# A nanobody against a Methylobacterium DUF6894 protein

The starting design is a 116-residue nanobody that meets its target, a DUF6894 family protein from Methylobacterium, with all three CDR loops. The verdicts on binding rest on predicted interfaces, so structures and outcomes alike are computed rather than measured.

Target sequence: MAQRFYVDLSDSENLIRDEEGVDADSLEEILEQAKIVIAEMLLSGKFDYSDGGWQLVIRSENGAVVATIPFVAET

Starting nanobody: EVQLVESGGGLVQAGGSLRLSCAASGSIANAWAMGWYRQAPGKQRVVVASIIVNGSTNYSNSVKGRFTISRDNAKNTVYLQMNSLKPEDTAVYYCWLLKGGFREYWGQGTQVTVSS

Here is the predicted structure of the unmutated complex.
Amino acid sequence: MAQRFYVDLSDSENLIRDEEGVDADSLEEILEQAKIVIAEMLLSGKFDYSDGGWQLVIRSENGAVVATIPFVAET
Amino acid sequence: EVQLVESGGGLVQAGGSLRLSCAASGSIANAWAMGWYRQAPGKQRVVVASIIVNGSTNYSNSVKGRFTISRDNAKNTVYLQMNSLKPEDTAVYYCWLLKGGFREYWGQGTQVTVSS
């Protein structure tokens, strides 16, 4: 059964709030998608997110923060 | 839902300039990334230029120094200024937008043809 999550983008000075949300079957599904997107935005050379401190903040349907995922390279 | 509509393409001689516009039906102020991709006949669609949330830009090596991406949040529009055009720049140019929740939006494309 799908749940709605909100995926915000932030750094120390900025917050880009997701007002629409995304439906997923679980938090794990959102975390897996987030890893893919972070790799594309940070490591692909296509986008300039390399200037540190960015993170994704995952909020549940009730607005509570359930995960925070920094933009870092992991192997 | 966001719709993206490109305009400004056409036929131009080598050395000429064109300015592409991408009008969005919704706000672009909260986009994580915006950009222009292009696809030449028989080729893969590739990124040409991008701009991220804090205004930082990135360009493919083939267009650096010739193309400039910009945005106007008040008009919900993204631009690509293309100068010193070459026949190799001939392609369909697509506007692209990524928003929170991993939502991607694509325009229908506008043809740019550069004759020698």
């Amino acid at each position: 059964m799908a749940q709605r999550f909100y995926v915000d983008l932030s750094d120390s000075e900025n917050l880009i709030r997701d007002e629409e949300g995304v439906d997923a079957d679980s938090l794990e599904e959102i975390l897996e998608q987030a890893k893919i997107v972070i790799a594309e935005m940070l490591l692909s050379g296509k986008f300039d997110y390399s200037d540190g401190g960015w993170q994704l903040v995952i909020r549940s349907e009730n607005g509570a923060v359930v995960a925070t995922i920094p933009f870092v390279a992991e192997t | 839902e966001v719709q993206l509509v490109e305009s400004g393409g056409g036929l131009v001689q080598a050395g000429g300039s064109l300015r592409l516009s991408c009008a969005a039906s919704g706000s672009i102020a909260n986009a994580w990334a915006m950009g222009w991709y292009r696809q030449a006949p028989g080729k893969q669609r590739v990124v040409v230029a991008s701009i991220i949330v804090n205004g930082s830009t990135n360009y493919s090596n083939s267009v650096k120094g010739r193309f400039t991406i910009s945005r106007d949040n008040a008009k919900n529009t993204v631009y690509l200024q293309m100068n010193s055009l070459k026949p190799e720049d001939t392609a369909v140019y697509y506007c692209w937008l990524l928003k929170g929740g991993f939502r991607e939006y694509w325009g229908q494309g506008t043809q740019v043809t550069v004759s020698s």

Numbering is sequential along each chain and follows no antibody scheme. In CDR1, the binder's Trp32 lies against target Val7, Leu9, Val37, Met41 and Leu56. In CDR3, Phe102 rests between the target's Val7 strand and its helix, while Arg103 pairs with target Asp18 and Glu20. CDR2 follows the target loop from Gly45 to Tyr49, whose Phe47 is surrounded by binder Ala33, Ser50, Ile52 and Trp96.

Each trial changes the binder and is compared with the parent sequence, the best design so far.

## The target's acidic loops

Trial 1 puts arginine in place of Asn58 in CDR2 and lysine in place of Tyr105 in CDR3. Our model suggests that this enhances recognition of the target. Arg58 keeps the hydrogen bond to the backbone of target Gly45 and the contact with Lys46, and extends to Phe47 and a salt bridge with Asp48. Tyr105 only grazed target Glu20, and Lys105 has no lasting contact. Binder Asn30 also picks up target Ile16. The new charge pair is the likeliest cause, though neither change is tested alone. Both are carried forward.

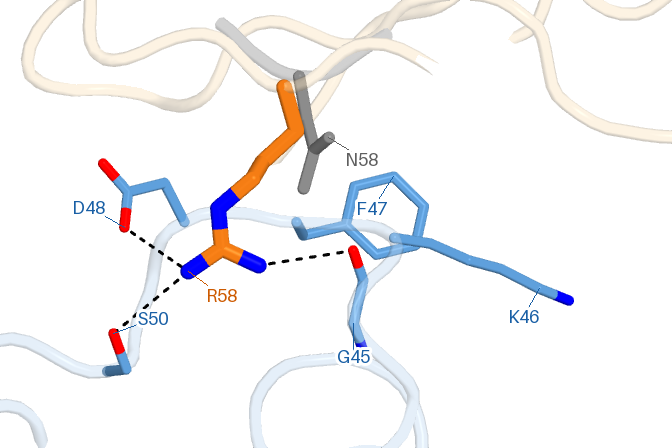
Arginine in place of Asn58 near target Gly45, Lys46, Phe47 and Asp48, with the old side chain gray, the new one orange and target residues blue. Each close-up shows one of several predicted models, with close polar atoms joined by dashes; the discussion ignores those that don't recur across predictions.

Trial 2 brings lysine in place of Ser56 in CDR2 and histidine in place of Arg103. Following these changes, the target is predicted to be bound better than by the parent sequence. Lys56 still lies against target Asp48 and adds a salt bridge to Asp51, although binder Ile52 leaves Asp48. His103 trades arginine's salt bridge with target Glu20 for a hydrogen bond and packing, and keeps the bond to the Gly21 backbone. A second positive charge plausibly suits the acidic loop facing CDR2. Both changes join the parent sequence.

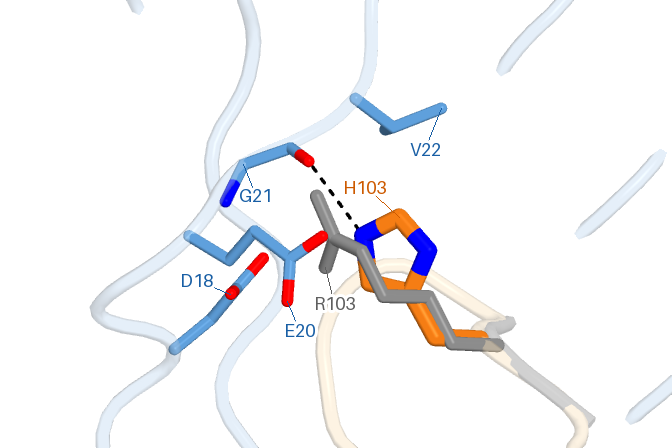
Histidine in place of Arg103, beside target Asp18, Glu20, Gly21 and Val22.

## The helix face and the Lys46 backbone

Trial 3 tries asparagine in place of Val53 in CDR2 and leucine in place of Phe102. The pair renders the binder far less sticky in the prediction, and no reliable complex emerges. In the parent sequence, Val53 touches target Ile16, Tyr49 and Trp54, while Phe102 covers target Val7, Ile30, Gln33, Ala34 and Val37. A polar amide may suit the first patch poorly, and leucine may be too small for the second. Neither is kept.

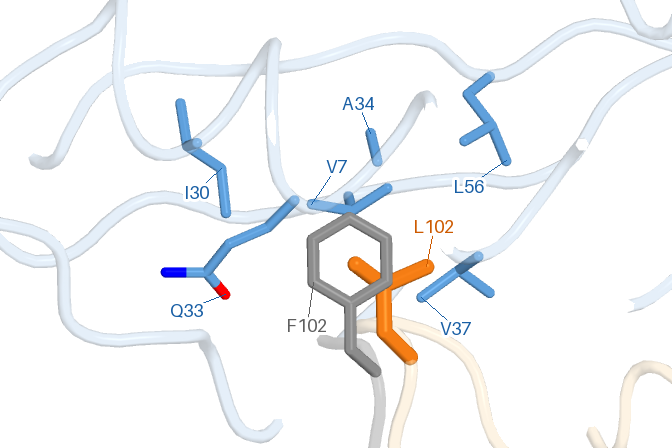
Leucine in place of Phe102, among target Val7, Ile30, Gln33, Ala34 and Val37.

Trial 4 places glutamine at both Ser50 in CDR2 and Gly100 in CDR3. What this does is sharply reduce predicted binding, leaving the binder without a dependable placement. Ser50 normally bonds to the backbone of target Lys46 and sits against Phe47, while Gly100 just brushes target Val7 and Asp18. Either site may lack room for a longer side chain. The parent sequence stands.

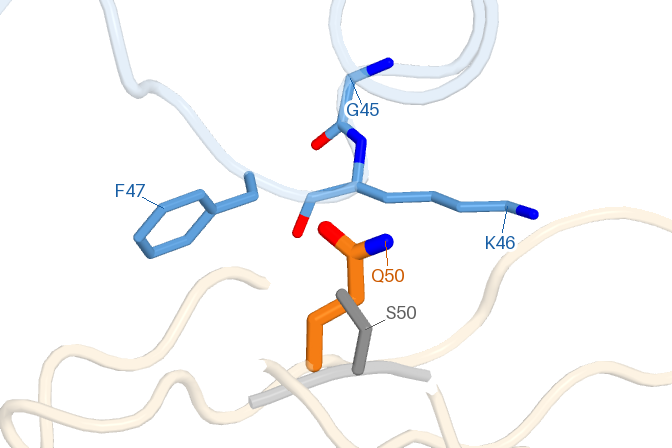
Glutamine in place of Ser50, next to target Gly45, Lys46 and Phe47.

Trial 5 uses aspartate in place of Ser50 and asparagine in place of Phe102. Our model suggests that this severely hinders recognition, and it cannot settle on a pose. Aspartate would put a charge beside target Phe47 and cannot donate a hydrogen bond as serine does. Asparagine would leave a largely nonpolar patch without its aromatic cover. Either could be responsible, and both are dropped.

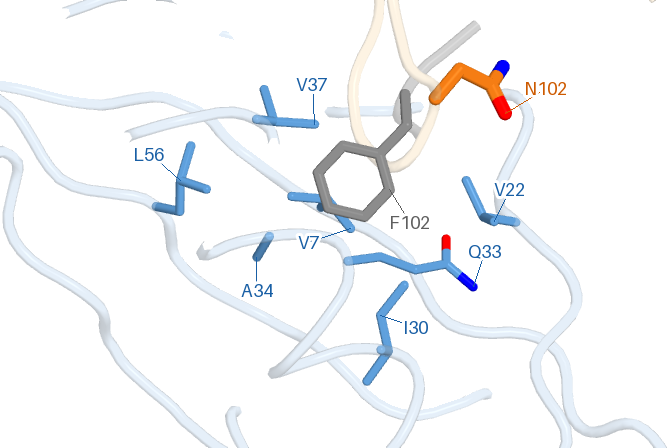
Asparagine in place of Phe102, with target Val7, Ile30, Ala34 and Val37.

## CDR2 and the tip of CDR3

Trial 6 sets tyrosine in place of Lys56 and arginine in place of Gly101 in CDR3. Afterward, the target is expected to be bound far worse, with no trustworthy arrangement of the two proteins. Tyrosine cannot reproduce the salt bridge to target Asp51. Gly101 bonds to target Asp18 through its own backbone, an approach that a bulky side chain may obstruct. Neither change is retained.

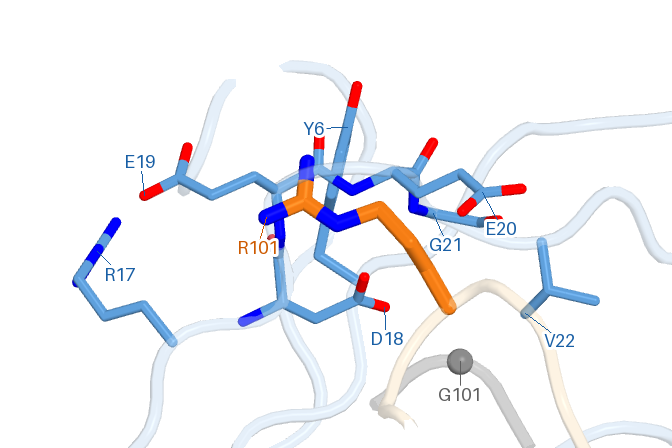
Arginine in place of Gly101, laid onto the earlier design's pose near target Arg17, Asp18, Glu19 and Glu20.

Trial 7 has methionine in place of Ile52 in CDR2 and arginine in place of Lys99 in CDR3. These make the modelled binder much less sticky. Met52 keeps target Phe47 and Tyr49 and adds Asp48, and Arg99 preserves the salt bridge to target Glu20. Elsewhere, binder Tyr37 gains target Lys46, but Trp32 loses target Val37, Val47 loses target Lys46 and Ser50 loses target Phe47. That rearranged packing may matter, since the changed residues' own contacts do not explain the drop. The variant is set aside.

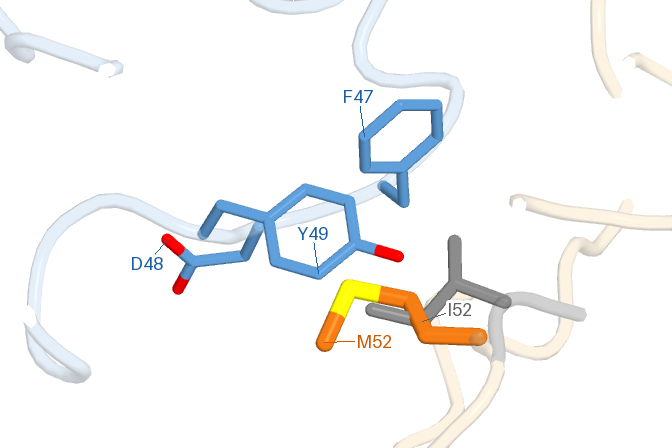
Methionine in place of Ile52, against target Phe47, Asp48 and Tyr49.

## Around target Asp48 and Met41

Trial 8 combines lysine in place of Arg58 with leucine in place of Gly100. The effect is a large fall in predicted binding. In the parent sequence, Arg58 bonds to the backbones of target Gly45 and Phe47 and pairs with Asp48. Of these three links, lysine keeps only the first. Leu100 reaches target Ile16 and Asp18, but the binder's hydrogen bonds from Gly101 to target Asp18 and from His103 to target Glu20 disappear. The added bulk may displace CDR3. The parent sequence stays.

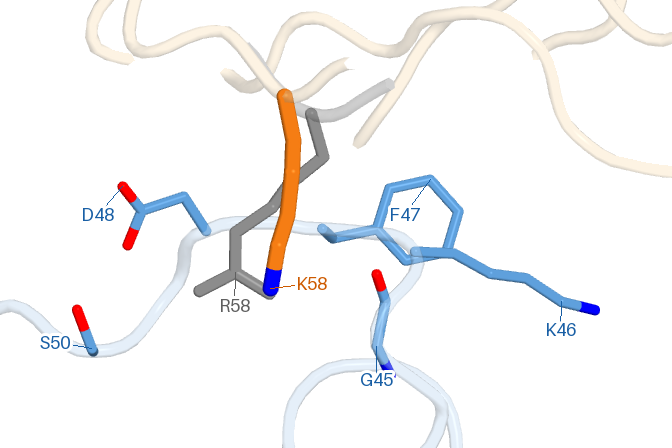
Lysine in place of Arg58, alongside target Gly45, Lys46, Phe47 and Asp48.

Trial 9 again has lysine in place of Arg58, now with alanine in place of Leu98 in CDR3. Our model suggests that this hinders recognition. Lys58 lies along target Gly45 to Phe47 without hydrogen bonds or a salt bridge, so charge alone seems unable to replace arginine's branched, multiply bonding tip. Ala98 scarcely reaches target Met41, which leucine rests against. Neither change goes forward.

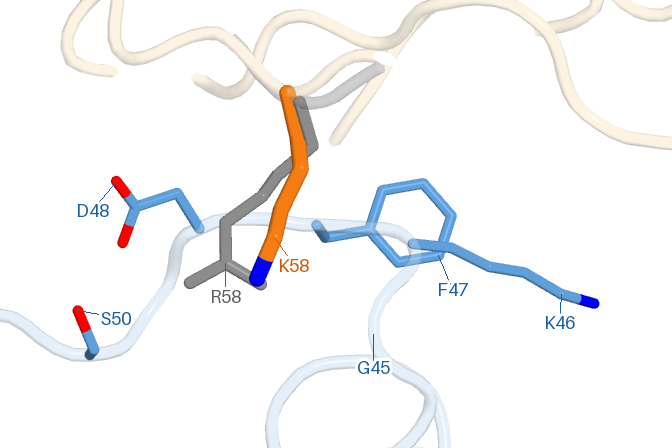
Lysine in place of Arg58, by the target loop from Gly45 to Asp48.

Trial 10 restores asparagine in place of Arg58 and adds isoleucine in place of Gly101. With these, the target is predicted to be bound far worse. Asn58 only skims target Phe47 and Asp48. Ile101 meets target Val7 and Val37 but gives up the backbone bond to Asp18. Meanwhile, binder Trp32 loses target Val37 and Phe102 loses target Val7, which suggests that isoleucine competes for surface the rings already cover. Both changes are discarded.

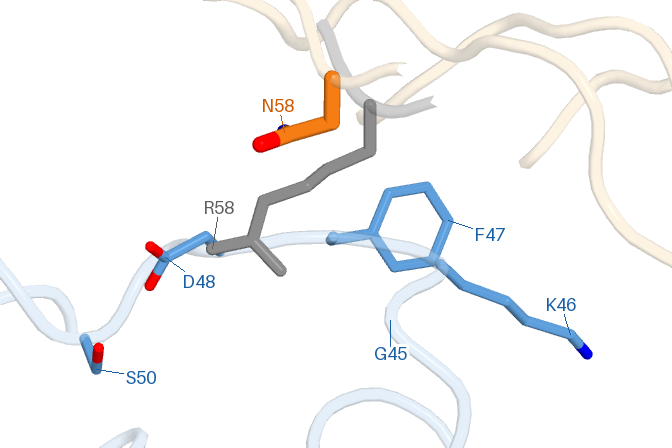
Asparagine in place of Arg58, near target Lys46, Phe47 and Asp48.

## Target Phe47 and its surroundings

Trial 11 introduces methionine in place of Trp96 in CDR3 and lysine in place of His103. They leave the binder less sticky in the model. Met96 still touches target Phe47. Lys103 forms a salt bridge with target Glu20 and holds the Gly21 backbone bond, but lacks histidine's packing on Glu20. Binder Arg58 also slips off target Lys46. The contacts give only a partial explanation, though two flexible chains may fit less snugly than two rings. The parent sequence is unchanged.

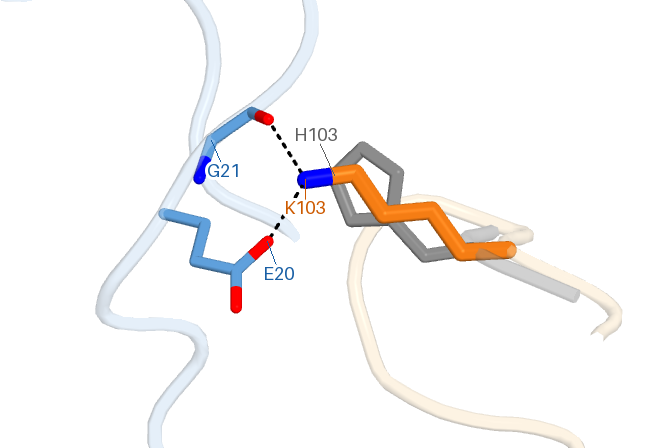
Lysine in place of His103, facing target Glu20 and Gly21.

Trial 12 puts arginine in place of Ser50 and serine in place of Arg58. What the swap does is greatly reduce computed binding. Arg50 touches target Phe47 but loses the bond to the Lys46 backbone. Ser58 keeps only a contact with target Lys46, and binder Lys56 comes away from target Asp48. A new backbone bond between binder Gly101 and target Val7 apparently cannot compensate. Arginine's value seems to depend on its position, and the swap is not adopted.

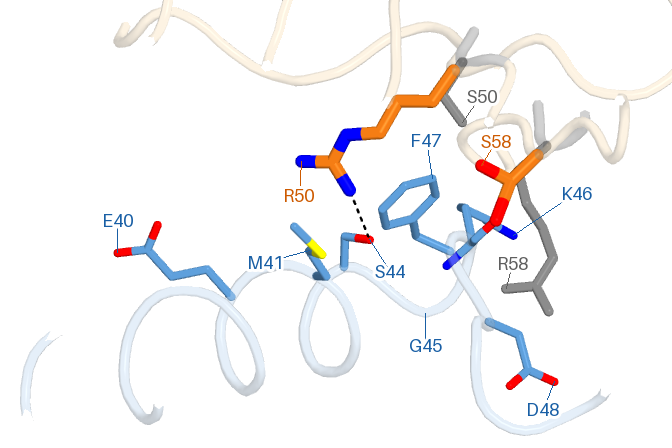
Serine in place of Arg58 and arginine in place of Ser50, with target Gly45, Lys46, Phe47 and Asp48.

Trial 13 changes CDR1, with tyrosine in place of Trp32 and isoleucine in place of Ala33. Our model suggests that this strongly hinders recognition. Tyr32 bonds to the backbone of target Val7 and lies on Asp8, Leu9 and Ile16, abandoning Val37, Met41, Leu56 and the backbone bond to Tyr49. Ile33 touches target Tyr49 as well as Phe47. The binder shifts, and its Ser50 loses both target Lys46 and Phe47. A smaller, more polar ring with a bulkier neighbour probably seats differently. Neither is kept.

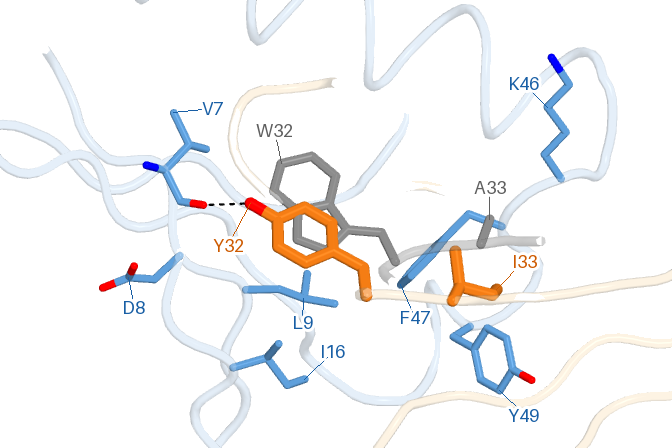
Tyrosine in place of Trp32 and isoleucine in place of Ala33, among target Val7, Leu9, Ile16, Phe47 and Tyr49.

## Both flanks of the site

Trial 14 pairs glycine in place of Arg58 with arginine in place of Lys99. Following this, the target is expected to be bound far worse. Gly58 has no side chain to pair with target Asp48 and hardly meets Lys46. Arg99 keeps the salt bridge to target Glu20, but binder His103 loses its hydrogen bond there. As in trial 7, which shares Arg99, binder Trp32 leaves target Val37, hinting that arginine here disturbs its neighbours. The parent sequence is retained.

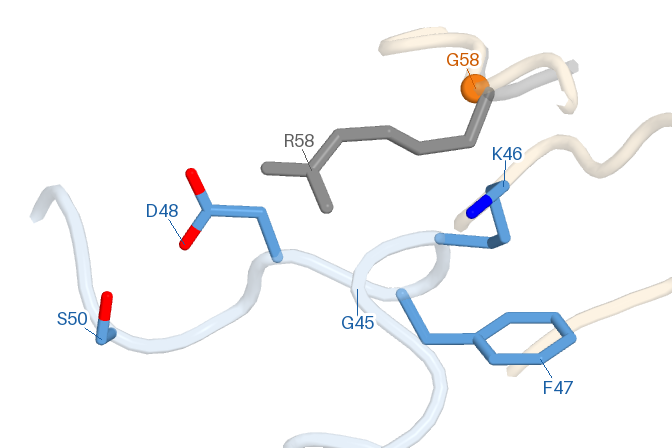
Glycine in place of Arg58, opposite target Gly45, Lys46, Phe47 and Asp48.

Trial 15 has valine in place of Gly100 and aspartate in place of Phe102. These render the binder far less sticky in the prediction, with no credible docking. Aspartate would press a charge against target Val7, Ala34 and Val37, and valine may restrict the CDR3 turn. Replacing Phe102 has now cost the pose three times, though always alongside another change. The pair is dropped.

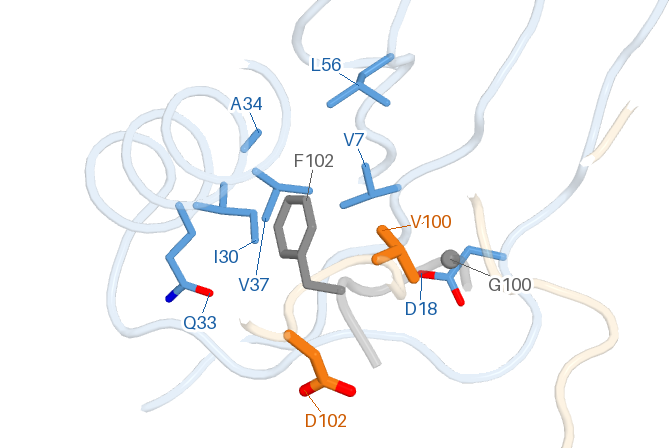
Aspartate in place of Phe102 and valine in place of Gly100, near target Val7, Asp18, Ala34 and Val37.

Trial 16 takes lysine in place of Arg58 and asparagine in place of Leu98. The result is a steep reduction in predicted binding. Lys58 behaves as in trial 9, Asn98 makes no stable target contact, and binder Gly101 loses its bond to target Asp18. The two variants differ only at position 98, so the larger drop suggests that a polar amide suits target Met41 even less than alanine does. Neither change is carried on.

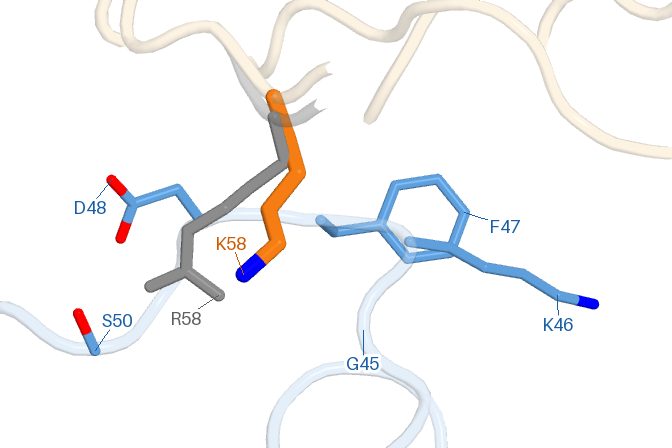
Lysine in place of Arg58, with target Gly45 through Asp48.

Trial 17 puts histidine in place of Asn30 in CDR1 and isoleucine in place of Lys99. Our model suggests that this greatly hinders recognition. His30 touches target Ile16 just as asparagine does. Ile99 cannot form the salt bridge to target Glu20, and binder His103 loses its hydrogen bond to the same residue. Leaving that carboxylate without either partner is the likelier cause. The parent sequence stands.

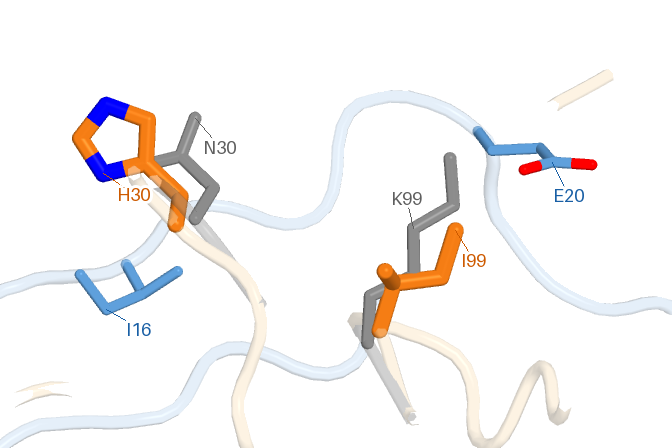
Histidine in place of Asn30 and isoleucine in place of Lys99, with target Ile16 and Glu20.

Trial 18 uses arginine in place of Ser50 and histidine in place of Lys99. With both present, the target is predicted to be bound far worse, and no convincing pose is found. Arginine may crowd serine's spot beside target Lys46 and Phe47, while histidine, shorter and mostly uncharged, is a poor substitute in the salt bridge to target Glu20. Both are set aside.

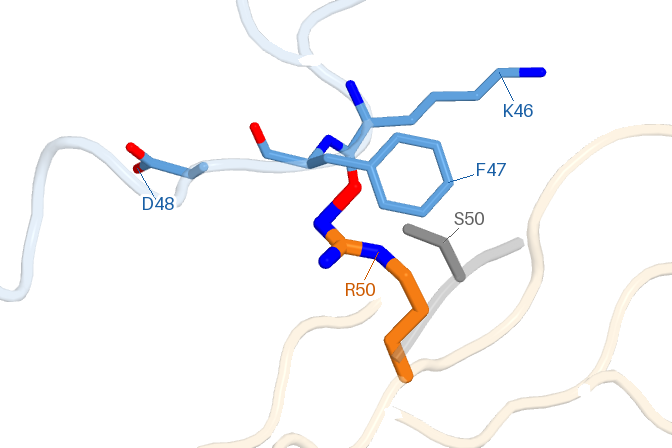
Arginine in place of Ser50, beside target Lys46, Phe47 and Asp48.

## What this target wants from a binder

The best design comes from trial 2 and carries Lys56, Arg58, His103 and Lys105. Its interface is modelled with confidence, and it is predicted to bind better than the start.

Final nanobody: EVQLVESGGGLVQAGGSLRLSCAASGSIANAWAMGWYRQAPGKQRVVVASIIVNGKTRYSNSVKGRFTISRDNAKNTVYLQMNSLKPEDTAVYYCWLLKGGFHEKWGQGTQVTVSS

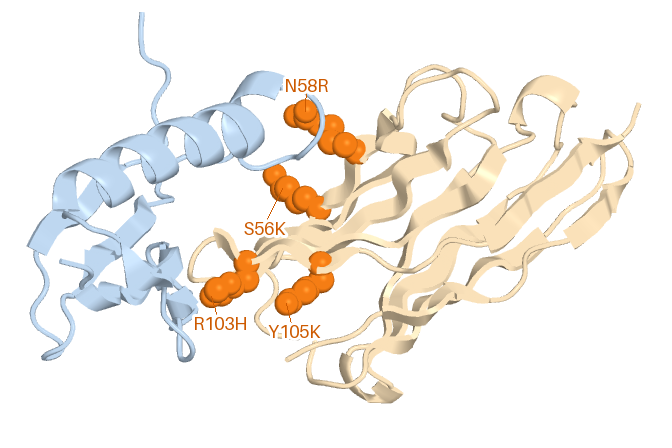
The whole final complex, with the target pale blue, the binder pale orange and side chains that differ from the start as orange spheres.

The predictions favor large aromatics at binder positions 32 and 102, covering the nonpolar surface between the target's strands and helix. Around them they favor hydrophobic packing, with binder Leu98 on target Met41, Val53 on target Ile16, Tyr49 and Trp54, and Ala33, Ile52 and Trp96 on target Phe47.

At the edges, they favor well-placed partners for the target's acids: binder Arg58 for Asp48 and the nearby backbone, Lys56 for Asp51, and Lys99 with His103 for Glu20. Small residues appear to matter too, with binder Ser50 bonding to the target's Lys46 backbone and glycines at 100 and 101 letting CDR3 approach target Asp18.

The predictions argue against bulk at those small positions, smaller or polar side chains on the nonpolar patches, and treating lysine and arginine as interchangeable. Because every trial changes two residues, these preferences are inferences, firmest where several variants agree.